# Reshaping an antibody's contacts with ferredoxin

The surface of ferredoxin covered by this antibody Fv is a patchwork of loops and strands, with charged and hydrophobic side chains lying close together. Plausible as they may be, all the structures and binding effects described here are computed predictions, not measurements.

The ferredoxin sequence: MRVKFDRDTCVGMYQCVAEWDAFEKNLNDGKADLRGSEEEDEDVFVVEVPDGEEFDAKFAARVCPVDAIEVYDDDGEQVV

The starting binder: VH: EVQLVQSGAEVKKPGASVKVSCEASGYTFTRSLMNWVRQATGQGPEWMGWMYPKNGVTGYAQKFQGRVTLTGDTSISTAYMELSSLRSEDTAVYYCARRPNFYSDGTSPGGVLWGRGTLVTVSS VL: DIVMTQSPSILSASVGDRVTITCRASQTIDNYLAWYQQKPAEAPKLLIYKASNLQSGVPSRFSGSGSGTEFTLTISSLQPDDFGIYYCQQRYTVPKNFGQGTKVEIK

Modelled complex:
Amino acid sequence: MRVKFDRDTCVGMYQCVAEWDAFEKNLNDGKADLRGSEEEDEDVFVVEVPDGEEFDAKFAARVCPVDAIEVYDDDGEQVV
Amino acid sequence: EVQLVQSGAEVKKPGASVKVSCEASGYTFTRSLMNWVRQATGQGPEWMGWMYPKNGVTGYAQKFQGRVTLTGDTSISTAYMELSSLRSEDTAVYYCARRPNFYSDGTSPGGVLWGRGTLVTVSS
Amino acid sequence: DIVMTQSPSILSASVGDRVTITCRASQTIDNYLAWYQQKPAEAPKLLIYKASNLQSGVPSRFSGSGSGTEFTLTISSLQPDDFGIYYCQQRYTVPKNFGQGTKVEIK
């Protein structure tokens, strides 16, 4: 399971930070950071979801008010 | 191709309201932030706020808090900017500007498409 | 709010000149700076994003540099199509303020 985060779209409401501890506040620019992620494209970050964190990752994506977080299964299909 | 078509010029008196429309085509309207920017003659552009069409969530510049309302109608892919309690200093060209997410239409990360602008004149 | 200050306000130049415009932020914006060109009666056109990345379709004579609080836009050899007004914009935090503009005009 992979999470994609469009940091350019992020508007800093931090609802994702409340739901999954891989998201952290960055108070310097008012956006979230995704811990352990790699930048796949300009401002698009990807991380593999650790075993047992799948529910938290999905819920973090669902609560983002601007859909800045997407979740993909192991087959590459978008599930959030 | 991506297009933003704005409503025509408006002439208003002080104290009135104006509502500018921005009809989007060529991309998934509900999945991109819509920004609004204005520009008075001889001045730099001034960012007003954003709206996410899917759910109507907004963010406003503090200068416009309480006077600006940003909305959308997903059935006709149209965003609206309403500015109330107009004053002469609100005379400007008003632009909608689209912000892509995840490069979903192949645009670059900095790619912002602007409407042609709507002149709003406030005079007594 | 982050204040963006451009200099110079007006720049007179000839075709072929190297032109440099500066933009100063009142606090760090890392590299979240865009440059725009605006011609009369037109919307601003994006040239540079994230301080140094050239937007698709923009000529390579345009370049951007800087980070933190100090940024420059450079036109290596000014062309007739490059006369107009240039704006910087910070995209670091809301409100995403613009500079006051630099007019580039024929000397």

Numbering runs sequentially along each chain. Binder residues are called heavy-chain or light-chain, and their contact partners belong to the target. Each design is built on, and compared with, the best so far: the incumbent.

## 1. Heavy-chain Y103H

Heavy-chain Tyr103, in CDR-H3, rests against Asp41, Glu42 and Val44 and hydrogen-bonds to the Glu42 backbone. Is Y103H predicted to improve binding, or is it a liability?

Neither; it's about neutral, and the starting design stays. Histidine packs against Asp41 and hydrogen-bonds to it, perhaps offsetting the lost contacts.

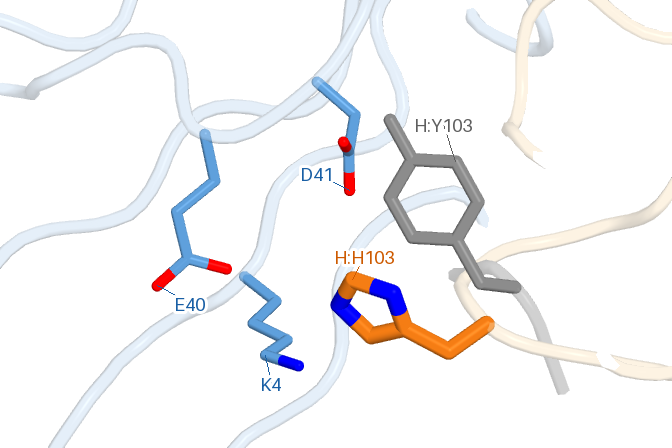
Heavy-chain Y103H near Lys4, Glu40 and Asp41, with the old side chain overlaid in gray, the new one in orange and target residues in blue. Each close-up shows one of several predicted models, with close polar atoms joined by dashes; only those that persist from model to model count as bonds in the text.

## 2. Heavy-chain Y52R

In CDR-H2, heavy-chain Tyr52 lies against Val66 and Asp67, hydrogen-bonding to the latter. True or false: the Y52R variant is predicted to bind less tightly than the incumbent.

True, far less tightly. No reliable pose emerges. Although arginine could pair with aspartate, it probably cannot replace tyrosine's combination of flat ring and well-placed hydroxyl.

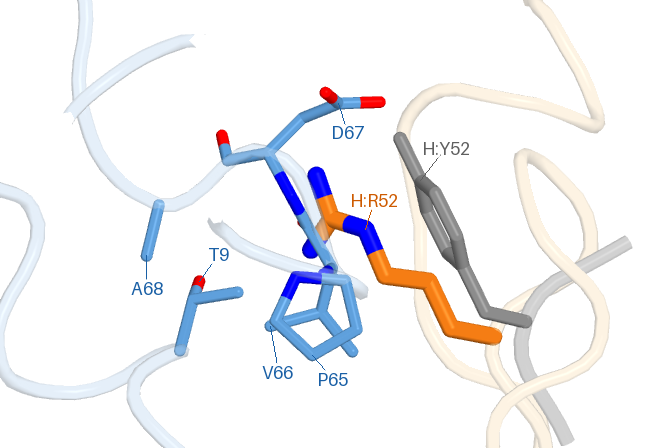
Heavy-chain Y52R, overlaid on the earlier pose, near Pro65, Val66 and Asp67.

## 3. Heavy-chain W50L

Heavy-chain Trp50, also in CDR-H2, covers Val11, Met13 and Val66. Would you expect W50L to keep, gain or lose binding?

It is likely to lose binding. The modelled placement becomes uncertain. Leucine is hydrophobic too, but may be too small to span this patch.

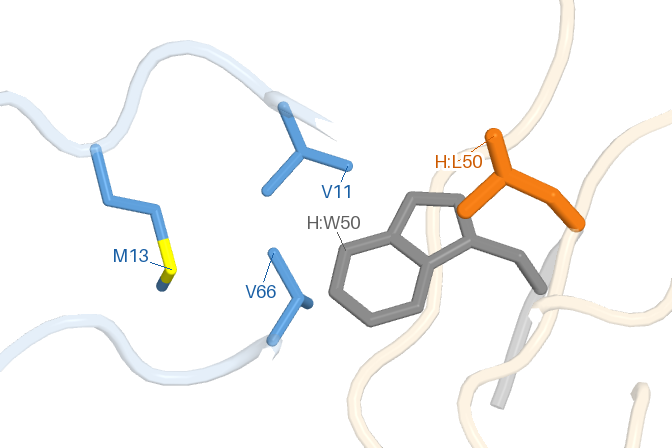
Heavy-chain W50L beside Val11, Met13 and Val66.

## 4. Heavy-chain F102M

Heavy-chain Phe102, in CDR-H3, nestles among Lys4, Phe5, Asp6, Val44, Ala68, Ile69 and Glu70, with a backbone hydrogen bond to Asp6. What's F102M predicted to do to binding?

Likely diminish it. The complex cannot be modelled with confidence. Flexible methionine presumably fills this site less well than a rigid ring.

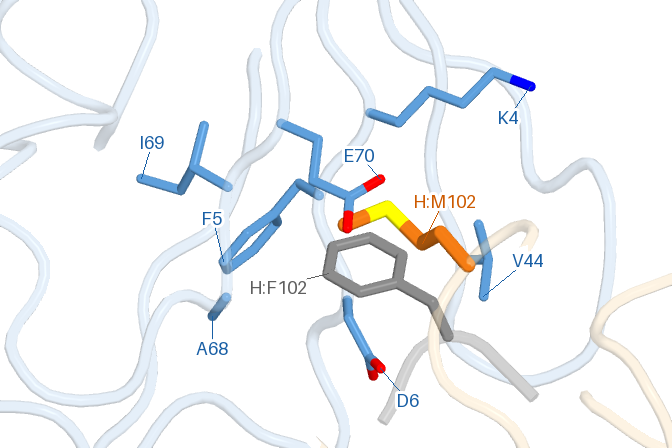
Heavy-chain F102M among target residues including Lys4, Phe5 and Ile69.

## 5. Heavy-chain Y103H, light-chain Y32R and Y92R

Y103H returns, again replacing the tyrosine against Asp41, Glu42 and Val44. Light-chain Tyr32 (CDR-L1) hydrogen-bonds to Arg7, while light-chain Tyr92 (CDR-L3) packs against Asn28 and Asp29 and hydrogen-bonds to their backbones. True or false: with all three substitutions, predicted binding falls below the incumbent's.

False; it improves, and all three carry forward. Heavy-chain His103 touches Asp41 and hydrogen-bonds to the Glu42 backbone. Light-chain Arg32 forms salt bridges with Glu39 and Asp43, and light-chain Arg92 with Asp29, despite Arg7's like charge nearby. Added positive charge plausibly suits this acidic surface, though other contacts shift too and no single substitution can be credited from this design.

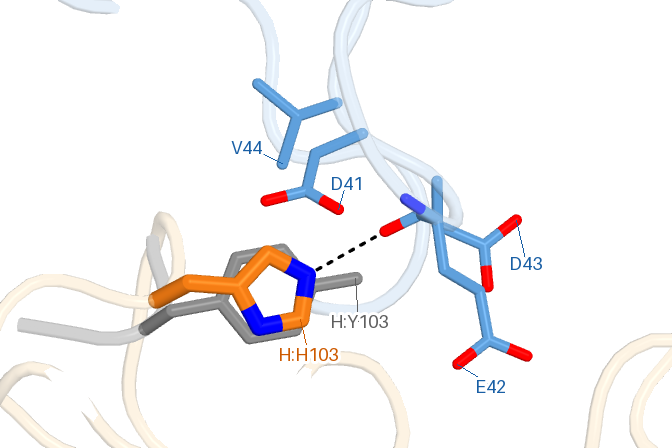
Heavy-chain Y103H beside Asp41, Glu42, Asp43 and Val44.

## 6. Heavy-chain R99Y

Heavy-chain Arg99, in CDR-H3, forms salt bridges with Asp6 and Asp8 and hydrogen-bonds to the Glu42 backbone. Does R99Y help predicted binding, or is it a liability?

It's a liability. Tyrosine finds no lasting contact, and the salt bridge from light-chain Arg91 to Glu42 also disappears. These clustered carboxylates appear to need a positive partner.

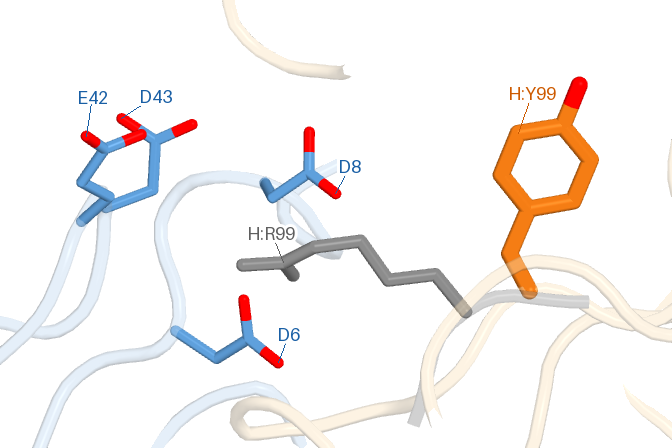
Heavy-chain R99Y with Asp6, Asp8, Glu42 and Asp43.

## 7. Light-chain P95E

Light-chain Pro95, in CDR-L3, has no persistent contact with ferredoxin. True or false: the P95E variant is expected to bind less tightly than the incumbent.

False; it is predicted to bind more tightly and becomes the incumbent. Glutamate has no persistent contact either. Elsewhere, heavy-chain Leu33 regains a contact with Val66, while heavy-chain Asn101 loses a hydrogen bond to Thr9. The contacts don't clearly explain the gain.

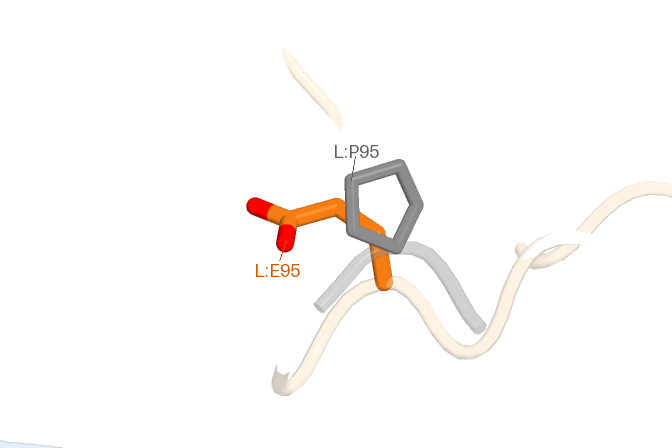
Light-chain P95E, with no target residue close enough to draw.

## 8. Heavy-chain V57L

Heavy-chain Val57, in CDR-H2, touches Pro65 in the starting design but has no stable contact in the incumbent. Should we expect V57L to keep, gain or lose binding?

It is likely to gain binding, and it carries forward. Leucine reaches Met13 and Pro65, and heavy-chain Tyr52 now meets Pro65 too. The longer side chain probably closes a gap over the hydrophobic patch.

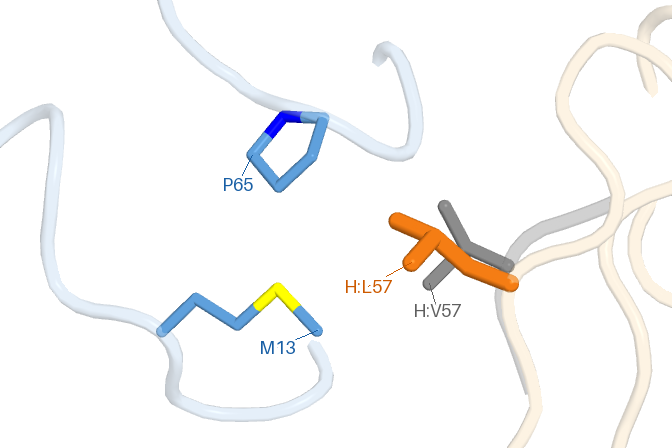
Heavy-chain V57L beside Met13 and Pro65.

## 9. Heavy-chain W50N and G110Y, light-chain R92K

Heavy-chain Trp50 covers Val11 and Val66, the backbone of heavy-chain Gly110 (CDR-H3) hydrogen-bonds to Glu42, and light-chain Arg92 pairs with Asp29. What are W50N, G110Y and R92K together predicted to do to binding?

Likely diminish it greatly. Asparagine holds no contact, tyrosine touches Glu42 without the hydrogen bond, and lysine touches Asp29 without the salt bridge. Any of these losses could contribute.

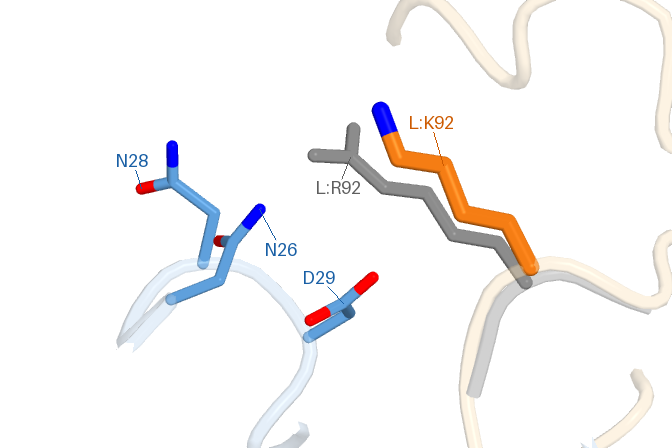
Light-chain R92K near Asn26, Asn28 and Asp29.

## 10. Heavy-chain L33F

Heavy-chain Leu33, in CDR-H1, sits against Thr9 and Val66. True or false: with L33F, the binder is no longer predicted to bind as well as the incumbent.

True, by a wide margin. No dependable pose is found. The space may fit leucine closely, leaving too little room for a ring.

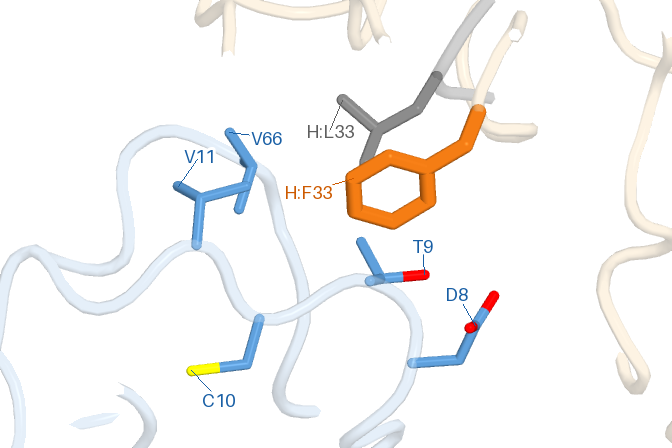
Heavy-chain L33F, overlaid on the earlier pose, near Thr9, Val11 and Val66.

## 11. Heavy-chain R99L and F102L, light-chain Y49N

Heavy-chain Arg99 now pairs with Asp8, Glu42 and Asp43, heavy-chain Phe102 occupies its site by Phe5 and Ile69, and the light-chain framework residue Tyr49 leans on Glu42. Do R99L, F102L and Y49N improve predicted binding, or are they a liability?

Together they are a serious liability, leaving the pose uncertain. Removing a charge and two rings probably costs both salt bridges and packing, in unknown shares.

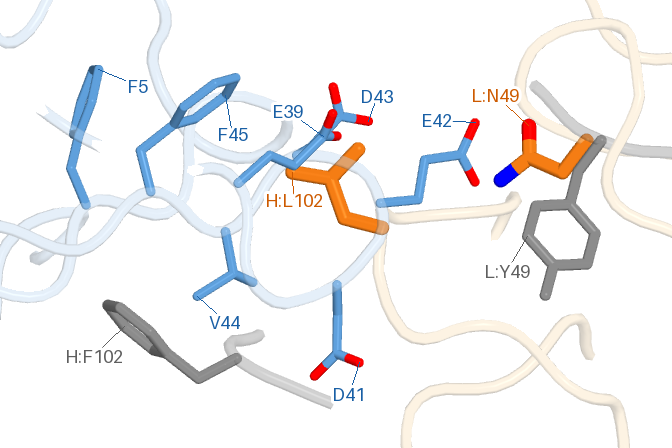
Heavy-chain F102L and light-chain Y49N, overlaid on the earlier pose, near Phe5, Glu42 and Val44.

## 12. Light-chain R92Y

Light-chain Arg92 packs against Asp29 and forms a salt bridge with it; R92Y restores the original tyrosine. True or false: this variant is predicted to bind less tightly than the incumbent.

True, it is expected to bind less tightly. Tyrosine touches Asn28 and Asp29 but cannot form the salt bridge. This isolates one substitution from design 5 and suggests that the ion pair matters.

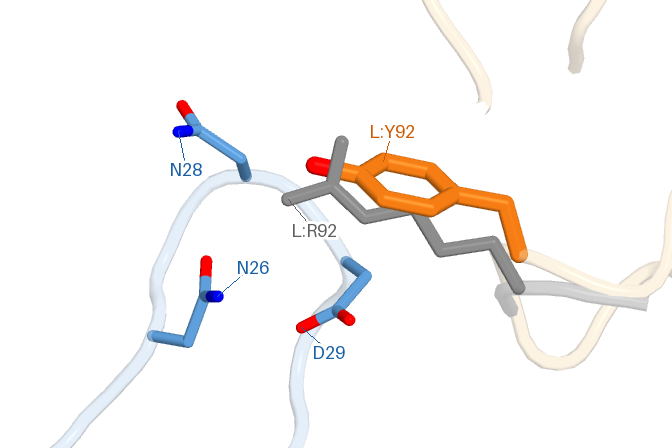
Light-chain R92Y near Asn26, Asn28 and Asp29.

## 13. Heavy-chain W50L and R99Y, light-chain V94Q

Heavy-chain Trp50 covers Val11 and Val66, heavy-chain Arg99 engages Asp8, Glu42 and Asp43, and light-chain Val94 (CDR-L3) only grazes Cys10, Val11 and Lys31. Would you expect W50L, R99Y and V94Q to keep, gain or lose binding?

They are likely to lose a great deal, and no convincing pose appears. Both heavy-chain substitutions are unfavorable alone, so the result says little about V94Q.

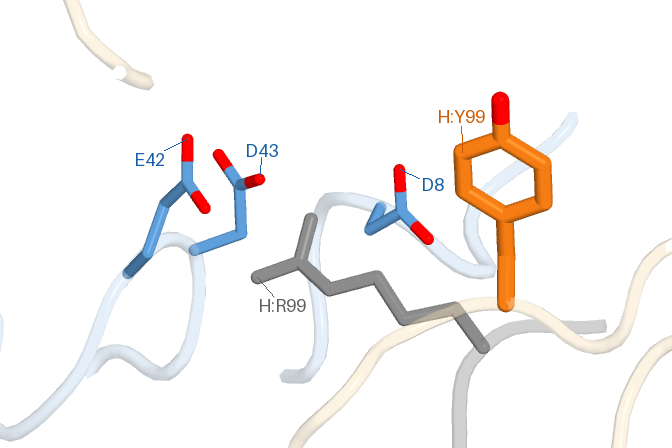
Heavy-chain R99Y, overlaid on the earlier pose, with Asp8, Glu42 and Asp43.

## 14. Heavy-chain L33N, light-chain R32L and R92S

Heavy-chain Leu33 touches Thr9 and Val66, light-chain Arg32 pairs with Glu39 and Asp43, and light-chain Arg92 with Asp29. What are L33N, R32L and R92S predicted to do to binding?

Likely diminish it sharply. The binder's placement is unreliable. Two positive charges vanish and a hydrophobic contact turns polar, each a plausible cause.

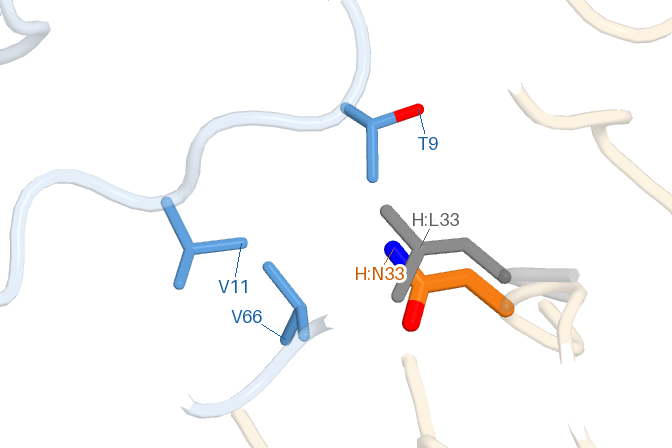
Heavy-chain L33N near Thr9, Val11 and Val66.

## 15. Heavy-chain R31Y, Y52W and L57F

Heavy-chain Arg31 (CDR-H1) just brushes Asp67 and Glu70. Heavy-chain Tyr52 lies along Pro65, Val66 and Asp67, hydrogen-bonding to the last, and heavy-chain Leu57 meets Met13 and Pro65. True or false: with R31Y, Y52W and L57F, predicted binding no longer matches the incumbent's.

True; it falls far short, with no trustworthy pose. Bulkier rings may crowd the patch, and tryptophan lacks tyrosine's hydroxyl, but the effects cannot be separated.

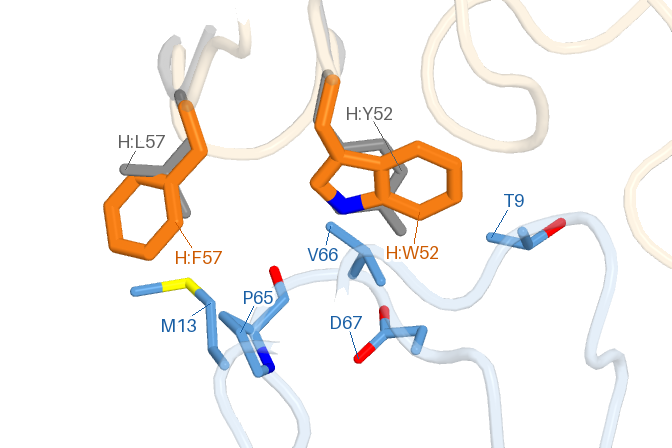
Heavy-chain Y52W and L57F near Met13, Pro65, Val66 and Asp67.

## 16. Light-chain R91L

Light-chain Arg91, in CDR-L3, forms a salt bridge with Glu42. Is R91L predicted to improve binding, or is it a liability?

It's a major liability, and the model settles on no clear pose. Leucine presumably deprives Glu42, which the binder closely surrounds, of a needed countercharge.

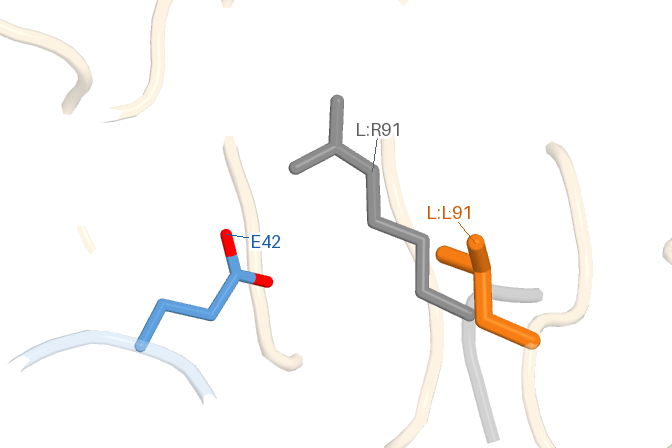
Light-chain R91L, overlaid on the earlier pose, beside Glu42.

## What ferredoxin wants from a binder

The best overall is design 8, carrying heavy-chain V57L and Y103H with light-chain Y32R, Y92R and P95E. It is predicted to bind far better than the starting design, with a confidently modelled interface.

Its sequence: VH: EVQLVQSGAEVKKPGASVKVSCEASGYTFTRSLMNWVRQATGQGPEWMGWMYPKNGLTGYAQKFQGRVTLTGDTSISTAYMELSSLRSEDTAVYYCARRPNFHSDGTSPGGVLWGRGTLVTVSS VL: DIVMTQSPSILSASVGDRVTITCRASQTIDNRLAWYQQKPAEAPKLLIYKASNLQSGVPSRFSGSGSGTEFTLTISSLQPDDFGIYYCQQRRTVEKNFGQGTKVEIK

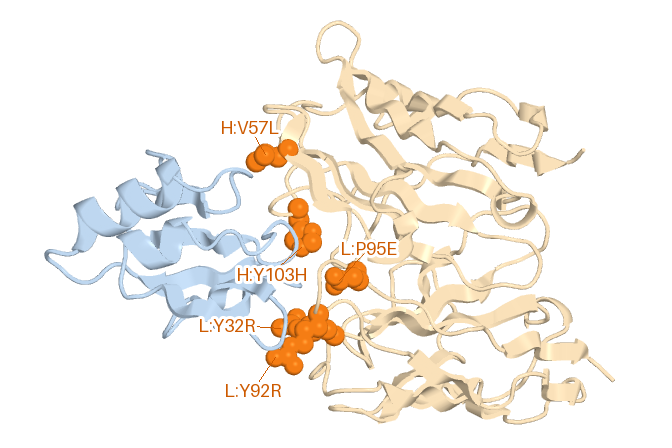
The final complex, with ferredoxin pale blue, the binder pale orange and side chains that differ from the start as orange spheres.

The predictions favor arginines facing the target's acids: heavy-chain Arg99 at Asp8, Glu42 and Asp43, light-chain Arg91 at Glu42, and light-chain Arg92 at Asp29. Light-chain Arg32, facing Glu39 and Asp43, fits this pattern but is never tested alone.

They also favor closely fitted packing. Around Val11, Met13, Pro65 and Val66, that means heavy-chain Trp50, Leu33 and Leu57, plus Tyr52 with its hydrogen bond to Asp67. The site by Phe5 and Ile69 prefers the ring of heavy-chain Phe102. Heavy-chain position 103 accepts tyrosine or histidine, and light-chain Glu95 is favored for unclear reasons.

The changes to avoid, by these predictions, are neutralizing the paired arginines, replacing the rings at heavy-chain positions 50, 52 and 102, and adding bulk at heavy-chain position 33.